The starting design is an antibody Fv that lays its heavy-chain loops across the strands of a DUF6894 family protein from Shinella. Every structure and binding effect described here comes from computation, and none from measurement.

The target, which may be one domain of the protein: MEHGTFARFAGPHRTQQAIEAPMTHYFFHIRSRSERIEDLEGGDFDTVNAAIAEARLAAREILADDLRKGQMDEARLFEIVDSGGRVVACLPFSDVLT

The starting Fv: VH: EVQLVESGGGLVQPGGSLRLSCAASGFTLRNNYIHWVRQAPGKGLEWVAYIMGLIDETSYADSVKGRFTISADTSKNTAYLQMNSLRAEDTAVYYCARPNVIIIGEHNEDYWGQGTLVTVSS VL: DIQMTQSPSSLSASVGDRVTITCRASQSIDDALAWYQQKPGKAPKLLIYSADTLESGVPSRFSGSGSGTDFTLTISSLQPEDFATYYCQQYYNYPLTFGQGTKVEIK

Predicted complex (target, then binder):
């Protein structure tokens, strides 16, 4: 299921090592009817819209991998959650192909 | 253009049943949280239920649990509220809505239908 | 359940006045608060979400503030079209709950 895409969300990438304006940490859980696959690492983003953009790319990668395995399951969504546990956005996998 | 159109309201006796429809156009209903919100005459707003069809998720207000069922038909792009064992306090205008309380696919827009009146009276 | 209490229940004001409506949550809801405007015979219209973020197309005379339990909607210069009932609504937890409403009347 999970590939290097989620690892790219988790790692702090600070090219300058400078103290910059605070970013917000978000987690990208995958939900379906039957299960919730947790993102334990998350990633830092300036805005929720930036987090959604990364989730869109990640969902496309997951669907591409599914297709290579002879599968296609669009009945999932990313549940984007802040560090306090609040859901701030949902991104259906079926929305990322259009 | 995004639209939500409610239908199926009317006059019904206590203990009766009614099914409301919420027809969506301009977006895929299954991919969105669809809510029913009601307003008794001269009163405020009360949330009733939601469905997220993609993952078959539903939730209900305590006042309607066991009596109301929310469902969706993907082929018709329509949500339904089946209302059984109706009581006088269920009298209200019923709105279906796609509220902007959780961002879905970068949408920030809130959409409501114009409502359908349900009157439960002897 | 999270109770939302609005104040005042109604008010009368003149065109051009600054109007302030308050909303109090029975527990912290962080910034998960929306303000709706409703005119007679019409569906509610979202004005503000996340306590202080204007919905697209909403005039800039509307503003929101607050976090936690105490929230405020402000109309900086009341216009004739602002005659309506205003509702706050929390979306921190289900069930979603609304304040009882504030009716704004133009003198």
């Amino acid at each position: 299921m999970e590939h290097g895409t989620f690892a790219r969300f988790a790692g702090p990438h600070r090219t300058q090592q400078a103290i910059e304006a605070p970013m917000t940490h978000y987690f990208f859980h995958i939900r379906s009817r039957s299960e919730r696959i947790e993102d334990l690492e998350g990633g830092d983003f300036d805005t929720v819209n930036a987090a959604i953009a990364e989730a869109r790319l990640a969902a496309r990668e997951i669907l591409a991998d599914d297709l290579r395995k002879g599968q296609m399951d669009e009945a999932r969504l990313f549940e984007i959650v802040d560090s306090g546990g609040r859901v701030v956005a949902c991104l259906p996998f079926s929305d990322v192909l259009t | 253009e995004v639209q939500l159109v409610e239908s199926g309201g009317g006059l019904v006796q206590p203990g009766g049943s009614l099914r409301l429809s919420c027809a969506a156009s301009g977006f895929t209903l299954r991919n969105n949280y669809i809510h029913w919100v009601r307003q008794a005459p001269g009163k405020g707003l009360e949330w009733v239920a939601y469905i997220m069809g993609l993952i078959d998720e539903t939730s209900y207000a305590d006042s309607v649990k066991g009596r109301f069922t929310i469902s969706a038909d993907t082929s018709k792009n329509t949500a339904y509220l089946q209302m059984n064992s109706l009581r006088a306090e269920d009298t209200a205008v019923y709105y279906c809505a796609r509220p902007n309380v959780i961002i879905i696919g970068e949408h920030n827009e809130d959409y409501w239908g114009q409502g359908t009146l349900v009157t439960v009276s002897s | 359940d999270i109770q939302m209490t609005q104040s005042p229940s109604s008010l009368s004001a003149s065109v051009g006045d600054r109007v302030t409506i308050t909303c109090r949550a029975s527990q912290s809801i962080d910034d998960a608060l929306a303000w709706y405007q409703q005119k007679p015979g019409k569906a509610p219209k979202l004005l503000i979400y996340s306590a202080d973020t204007l919905e697209s197309g909403v005039p800039s005379r509307f503003s929101g503030s607050g976090s936690g339990t105490d929230f405020t909607l402000t109309i900086s210069s009341l216009q004739p079209e602002d005659f309506a009932t205003y509702y706050c609504q929390q979306y921190y937890n289900y069930p979603l709950t609304f304040g009882q409403g504030t009716k704004v009347e133009i003198k």

Binder residues carry H: or L: for the heavy or light chain, and target residues have no prefix. Numbering runs sequentially along each chain and follows no antibody scheme.

CDR-H3 runs alongside the target strand bearing A89 and C90, with H:I103 and H:G105 making backbone hydrogen bonds to C90. From CDR-H1, H:Y33 rests on C90, while H:N31 lies against P92 and hydrogen bonds to S94 and D95. CDR-H2 sets H:L54 against A75 and P92, and H:I55 against R31, S32 and L77. Salt bridges join H:D56 to R33, H:E57 to R31 and L:D31 to R86, which also touches L:Y92.

## Step 1: H:R30→F and L:D31→E

How does binding change with H:R30→F in CDR-H1 and L:D31→E in CDR-L1? It is predicted to weaken.

H:R30 only grazed A75, while L:D31 paired with R86. Glutamate keeps that negative charge on a longer arm, and phenylalanine replaces a flexible cation with an aromatic ring. The variant has no reliable pose, so its contacts are unknown and neither substitution can be singled out.

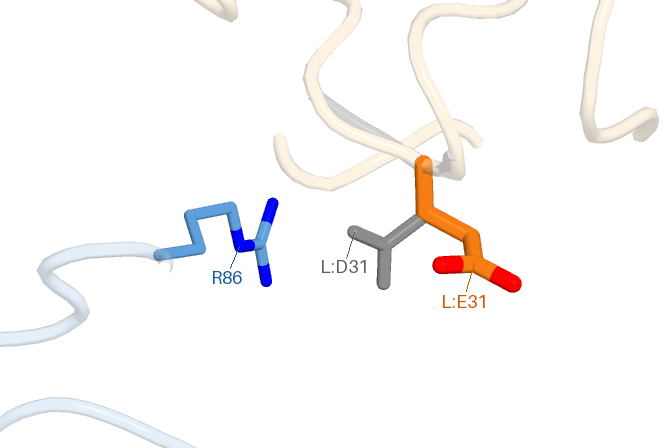
L:D31→E beside R86, with the variant laid onto the earlier pose, the old side chain in gray, the new one in orange and the target in blue. These views use one predicted model apiece and draw its polar contacts as dashes; the text follows the consensus of the predictions, so the two can differ.

## Step 2: L:Y92→Q

Is L:Y92→Q, in CDR-L3, a favourable change? Yes, it is predicted to improve binding, and it carries forward.

The tyrosine leaned against R86, whereas the glutamine hydrogen bonds to it. An amide oxygen is a good acceptor for arginine's guanidinium group, and that polar pairing probably explains the gain.

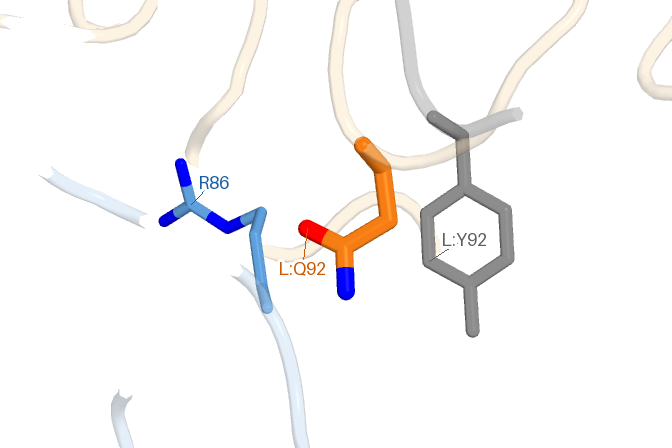
L:Y92→Q next to R86.

## Step 3: H:N108→S and L:Q92→Y

After H:N108→S and L:Q92→Y, how does the binder compare with the best design so far? It is expected to bind less well.

H:N108, in CDR-H3, had no lasting contact with the target. Restoring the tyrosine removes the amide that bonded to R86, so the decline agrees with step 2. Still, the pose is uncertain and the serine may contribute too.

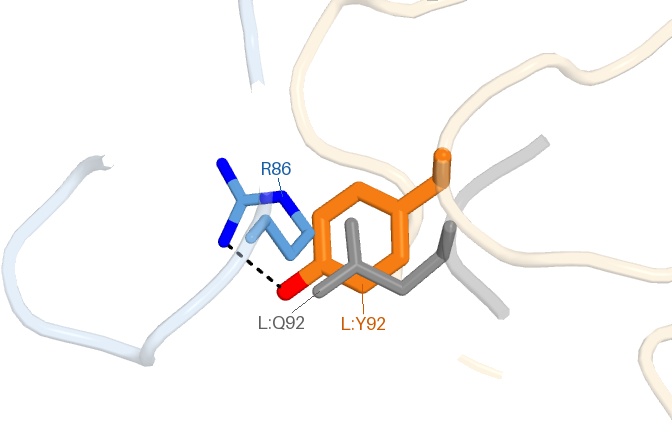
L:Q92→Y next to R86.

## Step 4: H:P99→L and H:G105→S

Would a variant with H:P99→L and H:G105→S, both in CDR-H3, beat the best design so far? Most likely, yes. The predicted gain is large, and both substitutions are kept.

Neither position held a steady contact in the design from step 2. The leucine still has none, and the serine just brushes I52 and C90. Their neighbours gain more: H:I103 now rests on V87, while H:I104 meets A89 and forms a backbone hydrogen bond with V88.

Proline restricts a backbone and glycine loosens it, so replacing both may let the loop fit the strand better. The credit belongs to the pair.

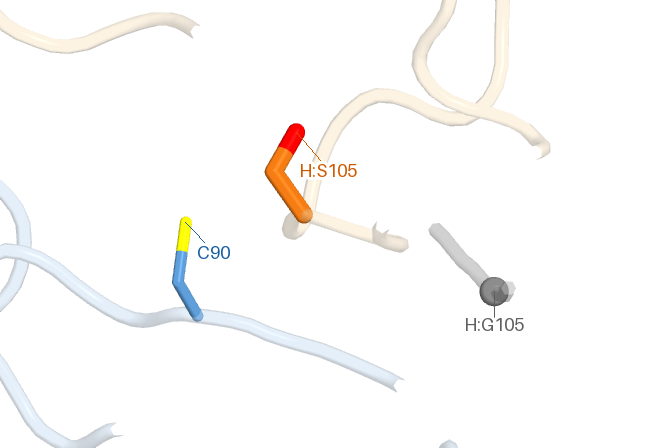
H:G105→S near C90, with the old binder laid onto the new pose.

## Step 5: H:I102→M

Should H:I102→M, in CDR-H3, bind worse than the best design so far? Yes, far worse by prediction.

The isoleucine lightly touched R86, V87 and V88, and the methionine only skims V87. H:I103 loses V87, and H:I104 loses both A89 and its backbone bond to C90, although H:D56 gains a salt bridge with R33. In this version of the loop, trading a branched side chain for a flexible one seems to unsettle the neighbours.

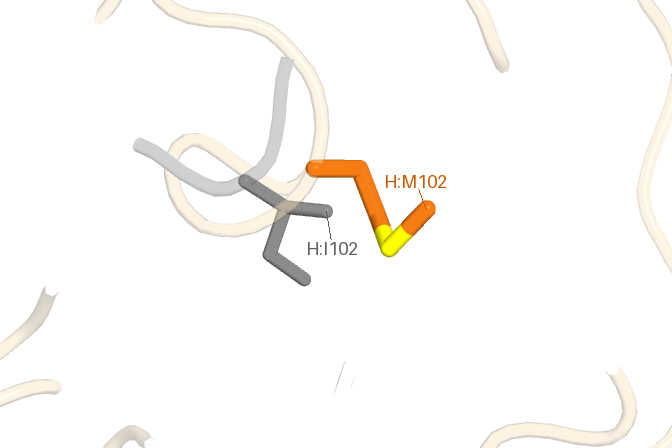
H:I102→M, with no target residue close enough to be drawn.

## Step 6: L:Y91→H

What does L:Y91→H, in CDR-L3, do to binding? It leaves predicted binding about where it was, and the tyrosine stays.

Either ring makes only glancing contact with R86. Elsewhere, gains and losses may cancel: H:I102 picks up V87 and A89 and H:D56 bridges to R33, while H:I103 lets go of V87 and C90 and H:I104 loses its bond to V88.

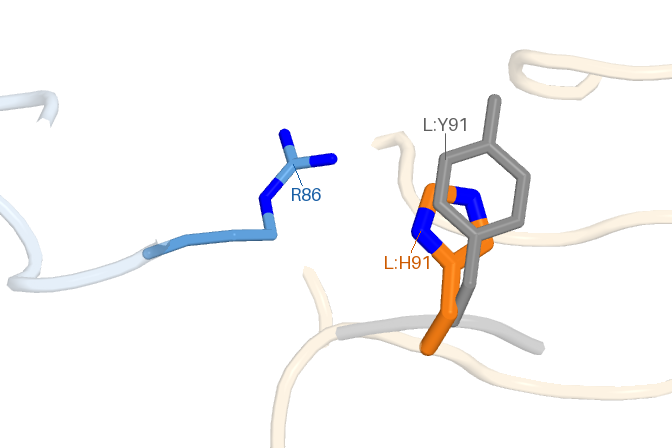
L:Y91→H beside R86.

## Step 7: H:D56→K

Is H:D56→K, in CDR-H2, good for binding? No, the prediction is strongly unfavourable.

The aspartate lay against R33, and lysine would put a positive charge beside that arginine. Repulsion is a reasonable inference, although the variant cannot be placed on the target with confidence.

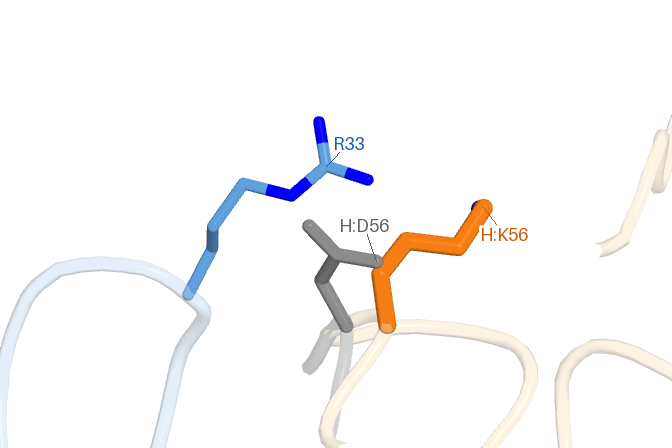
H:D56→K beside R33, with the variant laid onto the earlier pose.

## Step 8: H:I104→L

With H:I104→L in CDR-H3, how does the binder compare? Its computed binding is comparable, so the isoleucine remains.

Leucine preserves the backbone bonds to V88 and C90 and the contact with A89. It also reaches V48 on a neighbouring helix, to no clear benefit. This greasy spot appears to accept either isomer.

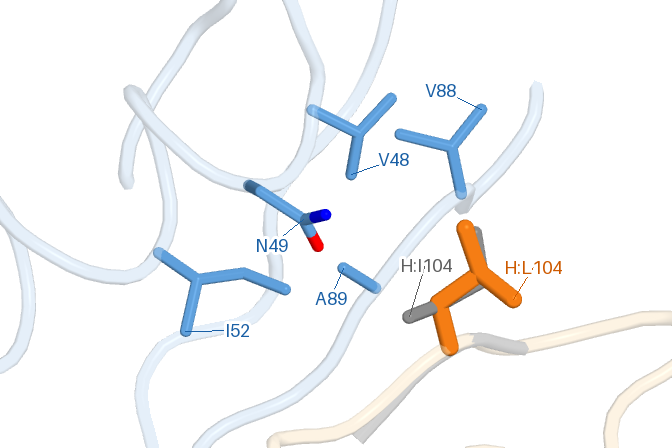
H:I104→L among V48, N49, I52, V88 and A89.

## Step 9: H:E106→V

If H:E106→V were built into CDR-H3, would it beat the best design so far? Probably not, as it is predicted to fall short.

The glutamate stretched along I52, R56 and L91 and formed a salt bridge with R56. Valine, short and uncharged, touches D95 instead. Losing both reach and charge likely accounts for the drop.

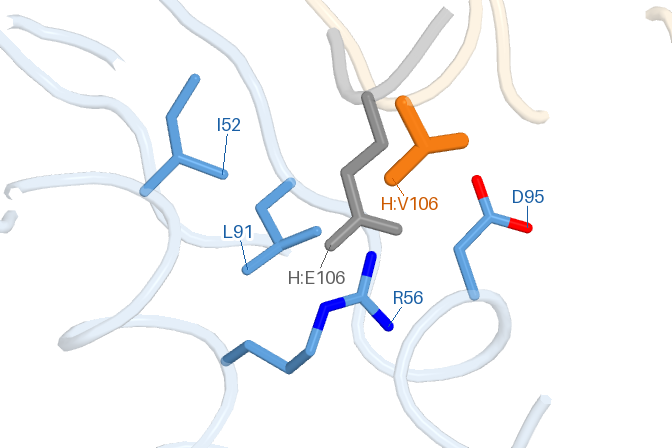
H:E106→V among I52, R56, L91 and D95.

## Step 10: H:Y33→G

Should we expect weaker binding from H:Y33→G, in CDR-H1? Yes, much weaker in the model.

The ring covered C90, and glycine offers nothing in its place. CDR-H3 also shifts along the strand: H:I104 loses its backbone bond to V88, while H:I103 and H:S105 form new ones, and H:I103 gives up its packing against V87 and C90. The tyrosine may therefore brace that loop as well as bury target surface.

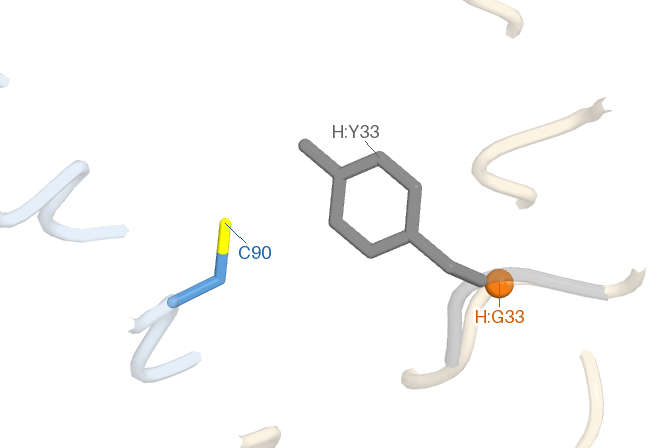
H:Y33→G next to C90.

## Step 11: H:I104→G

How does H:I104→G affect binding? It is predicted to erode it severely.

The isoleucine touched A89 and bonded through its backbone to V88 and C90, but glycine merely grazes I52. Further off, H:N31 loses P92 and D95, and L:D30 comes close to the like-charged D82. Glycine can make backbone bonds too, so the contrast with leucine suggests that a bulky hydrophobic side chain holds this stretch in place.

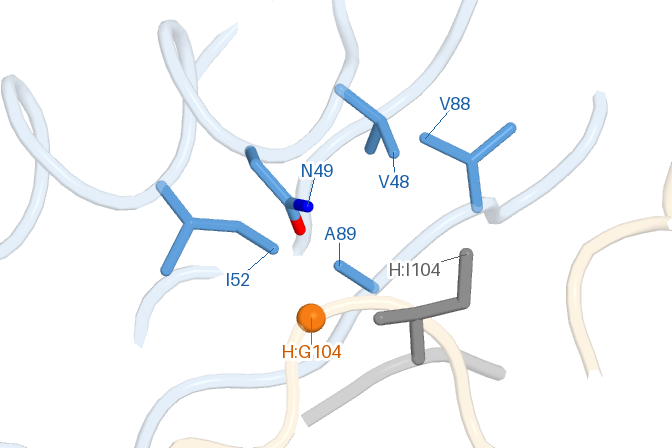
H:I104→G among V48, N49, I52, V88 and A89.

## Step 12: H:D56→Y and H:I103→G

Are H:D56→Y in CDR-H2 and H:I103→G in CDR-H3 a favourable pair? No, computed binding falls sharply.

The tyrosine still lies against R33, though without a negative charge. H:I103 covered V87, A89 and C90, whereas glycine scarcely reaches V88, and H:I104 loses A89 and its bond to V88. The missing hydrophobic bulk is a plausible cause, but the two effects cannot be separated.

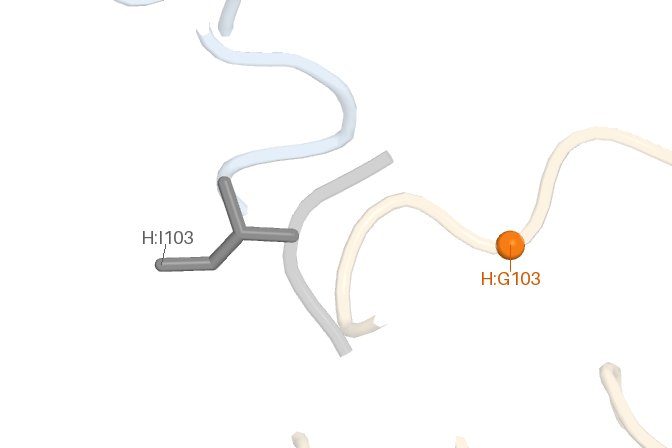
H:I103→G, with the old binder laid onto the new pose and no target residue close enough to be drawn.

## Step 13: H:E57→Y and H:S105→V

Where do H:E57→Y in CDR-H2 and H:S105→V in CDR-H3 leave the binder? Far behind the best design so far in predicted binding.

H:E57 formed a salt bridge with R31, albeit near the like-charged E79, and tyrosine only brushes R31. Valine swaps the serine's light contact with I52 and C90 for equally light contact with C90 and P92. Next door, H:E106 loses its bridge to R56 and ends up near the acidic D95. Either substitution could be costly.

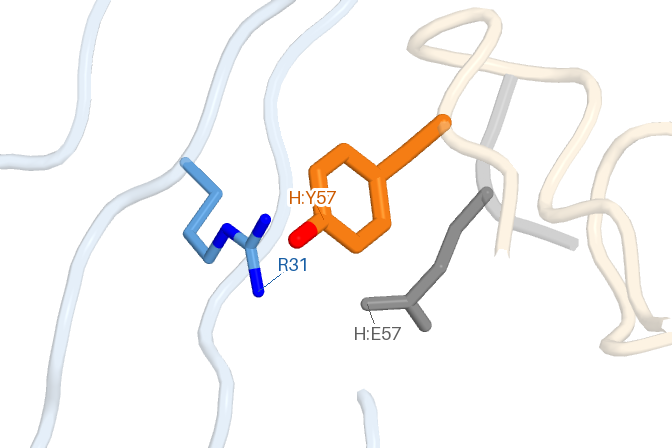
H:E57→Y beside R31.

## Step 14: H:E57→D, H:I102→M and H:H107→N

Would H:E57→D in CDR-H2, with H:I102→M and H:H107→N in CDR-H3, outdo the best design so far? Yes, it is expected to bind better, and all three carry forward.

The shorter aspartate keeps the bridge to R31 without crowding E79, and H:D56 bridges to R33. Where isoleucine made only faint contact, methionine now lies along V87, V88, A89 and C90. H:I103 moves onto I52 and takes over the backbone bond to V88 from H:I104. Neither residue at H:107 holds a steady contact.

The same methionine fared badly alone in step 5, so its value appears to depend on its company. Which companion matters is unresolved.

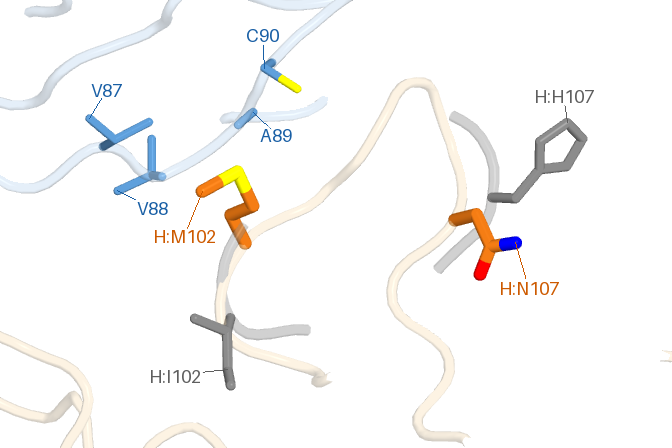
H:I102→M and H:H107→N, shown with V87, V88, A89 and C90.

## Step 15: H:G53→A

Should H:G53→A, in CDR-H2, weaken binding? No, it is predicted to bind about the same, and the glycine stays.

Glycine had no regular contact, and the added methyl only just reaches R33. H:R30 gains a salt bridge with E74, without a clear benefit. There seems to be room here for a small side chain but little to gain.

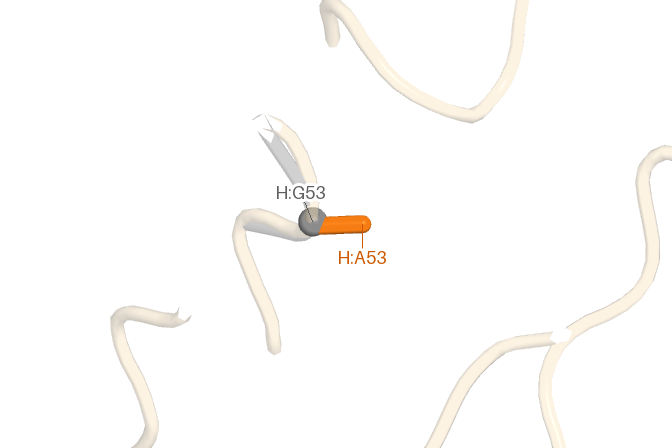
H:G53→A, with no target residue close enough to be drawn.

## Step 16: H:S105→M

What does H:S105→M, in CDR-H3, do to binding? It causes a large predicted loss.

By now the serine makes a backbone bond to C90 and a hydrogen bond to D95. Methionine gives these up to lie against C90 and P92, and H:M102 comes away from V87, V88 and A89. A small polar residue seems to suit this spot, which also fits the valine in step 13.

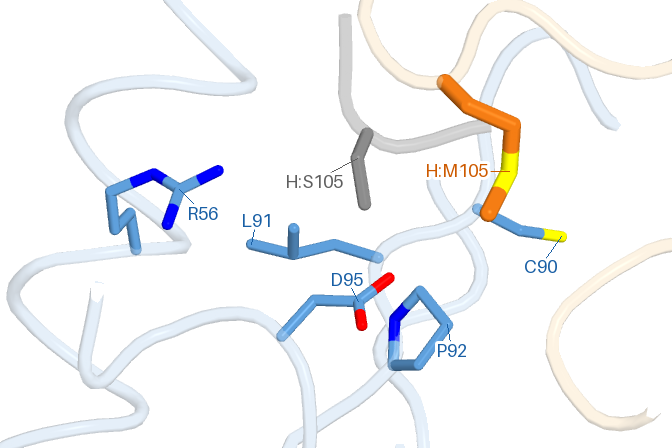
H:S105→M among R56, C90, L91, P92 and D95.

## The resulting design

The best design overall comes from step 14. It has a confidently modelled interface and is predicted to bind far better than the start. It carries L:Y92→Q, H:P99→L, H:G105→S, H:E57→D, H:I102→M and H:H107→N.

Its sequence: VH: EVQLVESGGGLVQPGGSLRLSCAASGFTLRNNYIHWVRQAPGKGLEWVAYIMGLIDDTSYADSVKGRFTISADTSKNTAYLQMNSLRAEDTAVYYCARLNVMIISENNEDYWGQGTLVTVSS VL: DIQMTQSPSSLSASVGDRVTITCRASQSIDDALAWYQQKPGKAPKLLIYSADTLESGVPSRFSGSGSGTDFTLTISSLQPEDFATYYCQQYQNYPLTFGQGTKVEIK

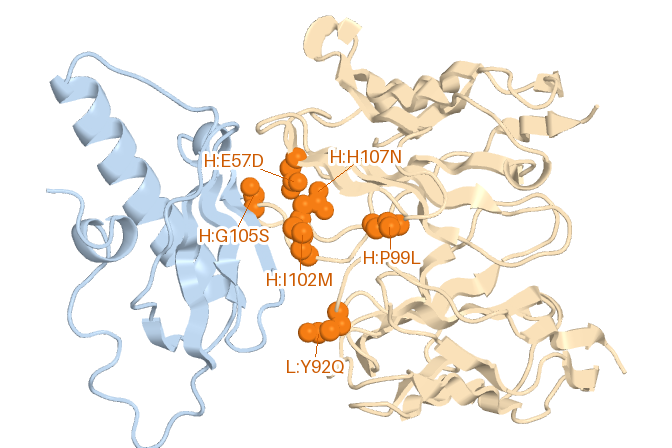
The whole final complex, with the target in pale blue, the binder in pale orange and the side chains that differ from the start as orange spheres.

## What this target wants

The predictions favour a CDR-H3 that pairs backbone to backbone with V88 and C90 and covers that strand with hydrophobic side chains. That means isoleucine at H:103, isoleucine or leucine at H:104, and the ring of H:Y33 over C90. Methionine at H:102 is favoured only alongside H:D57 and H:N107. H:105 does best as serine, which arrived with H:L99 and can reach D95.

Around this core, the target's arginines favour acidic or hydrogen-bonding partners: H:D57 for R31, H:D56 for R33, and L:D31 and L:Q92 for R86. Glutamate is also preferred over valine at H:106, although its bridge to R56 is not among the final contacts. H:N31, H:L54 and H:I55 contact the target in both the starting and final designs but were never varied.

The predictions argue against cutting the core's large side chains down to glycine, putting hydrophobic bulk at H:105, or facing R33 with a positive charge.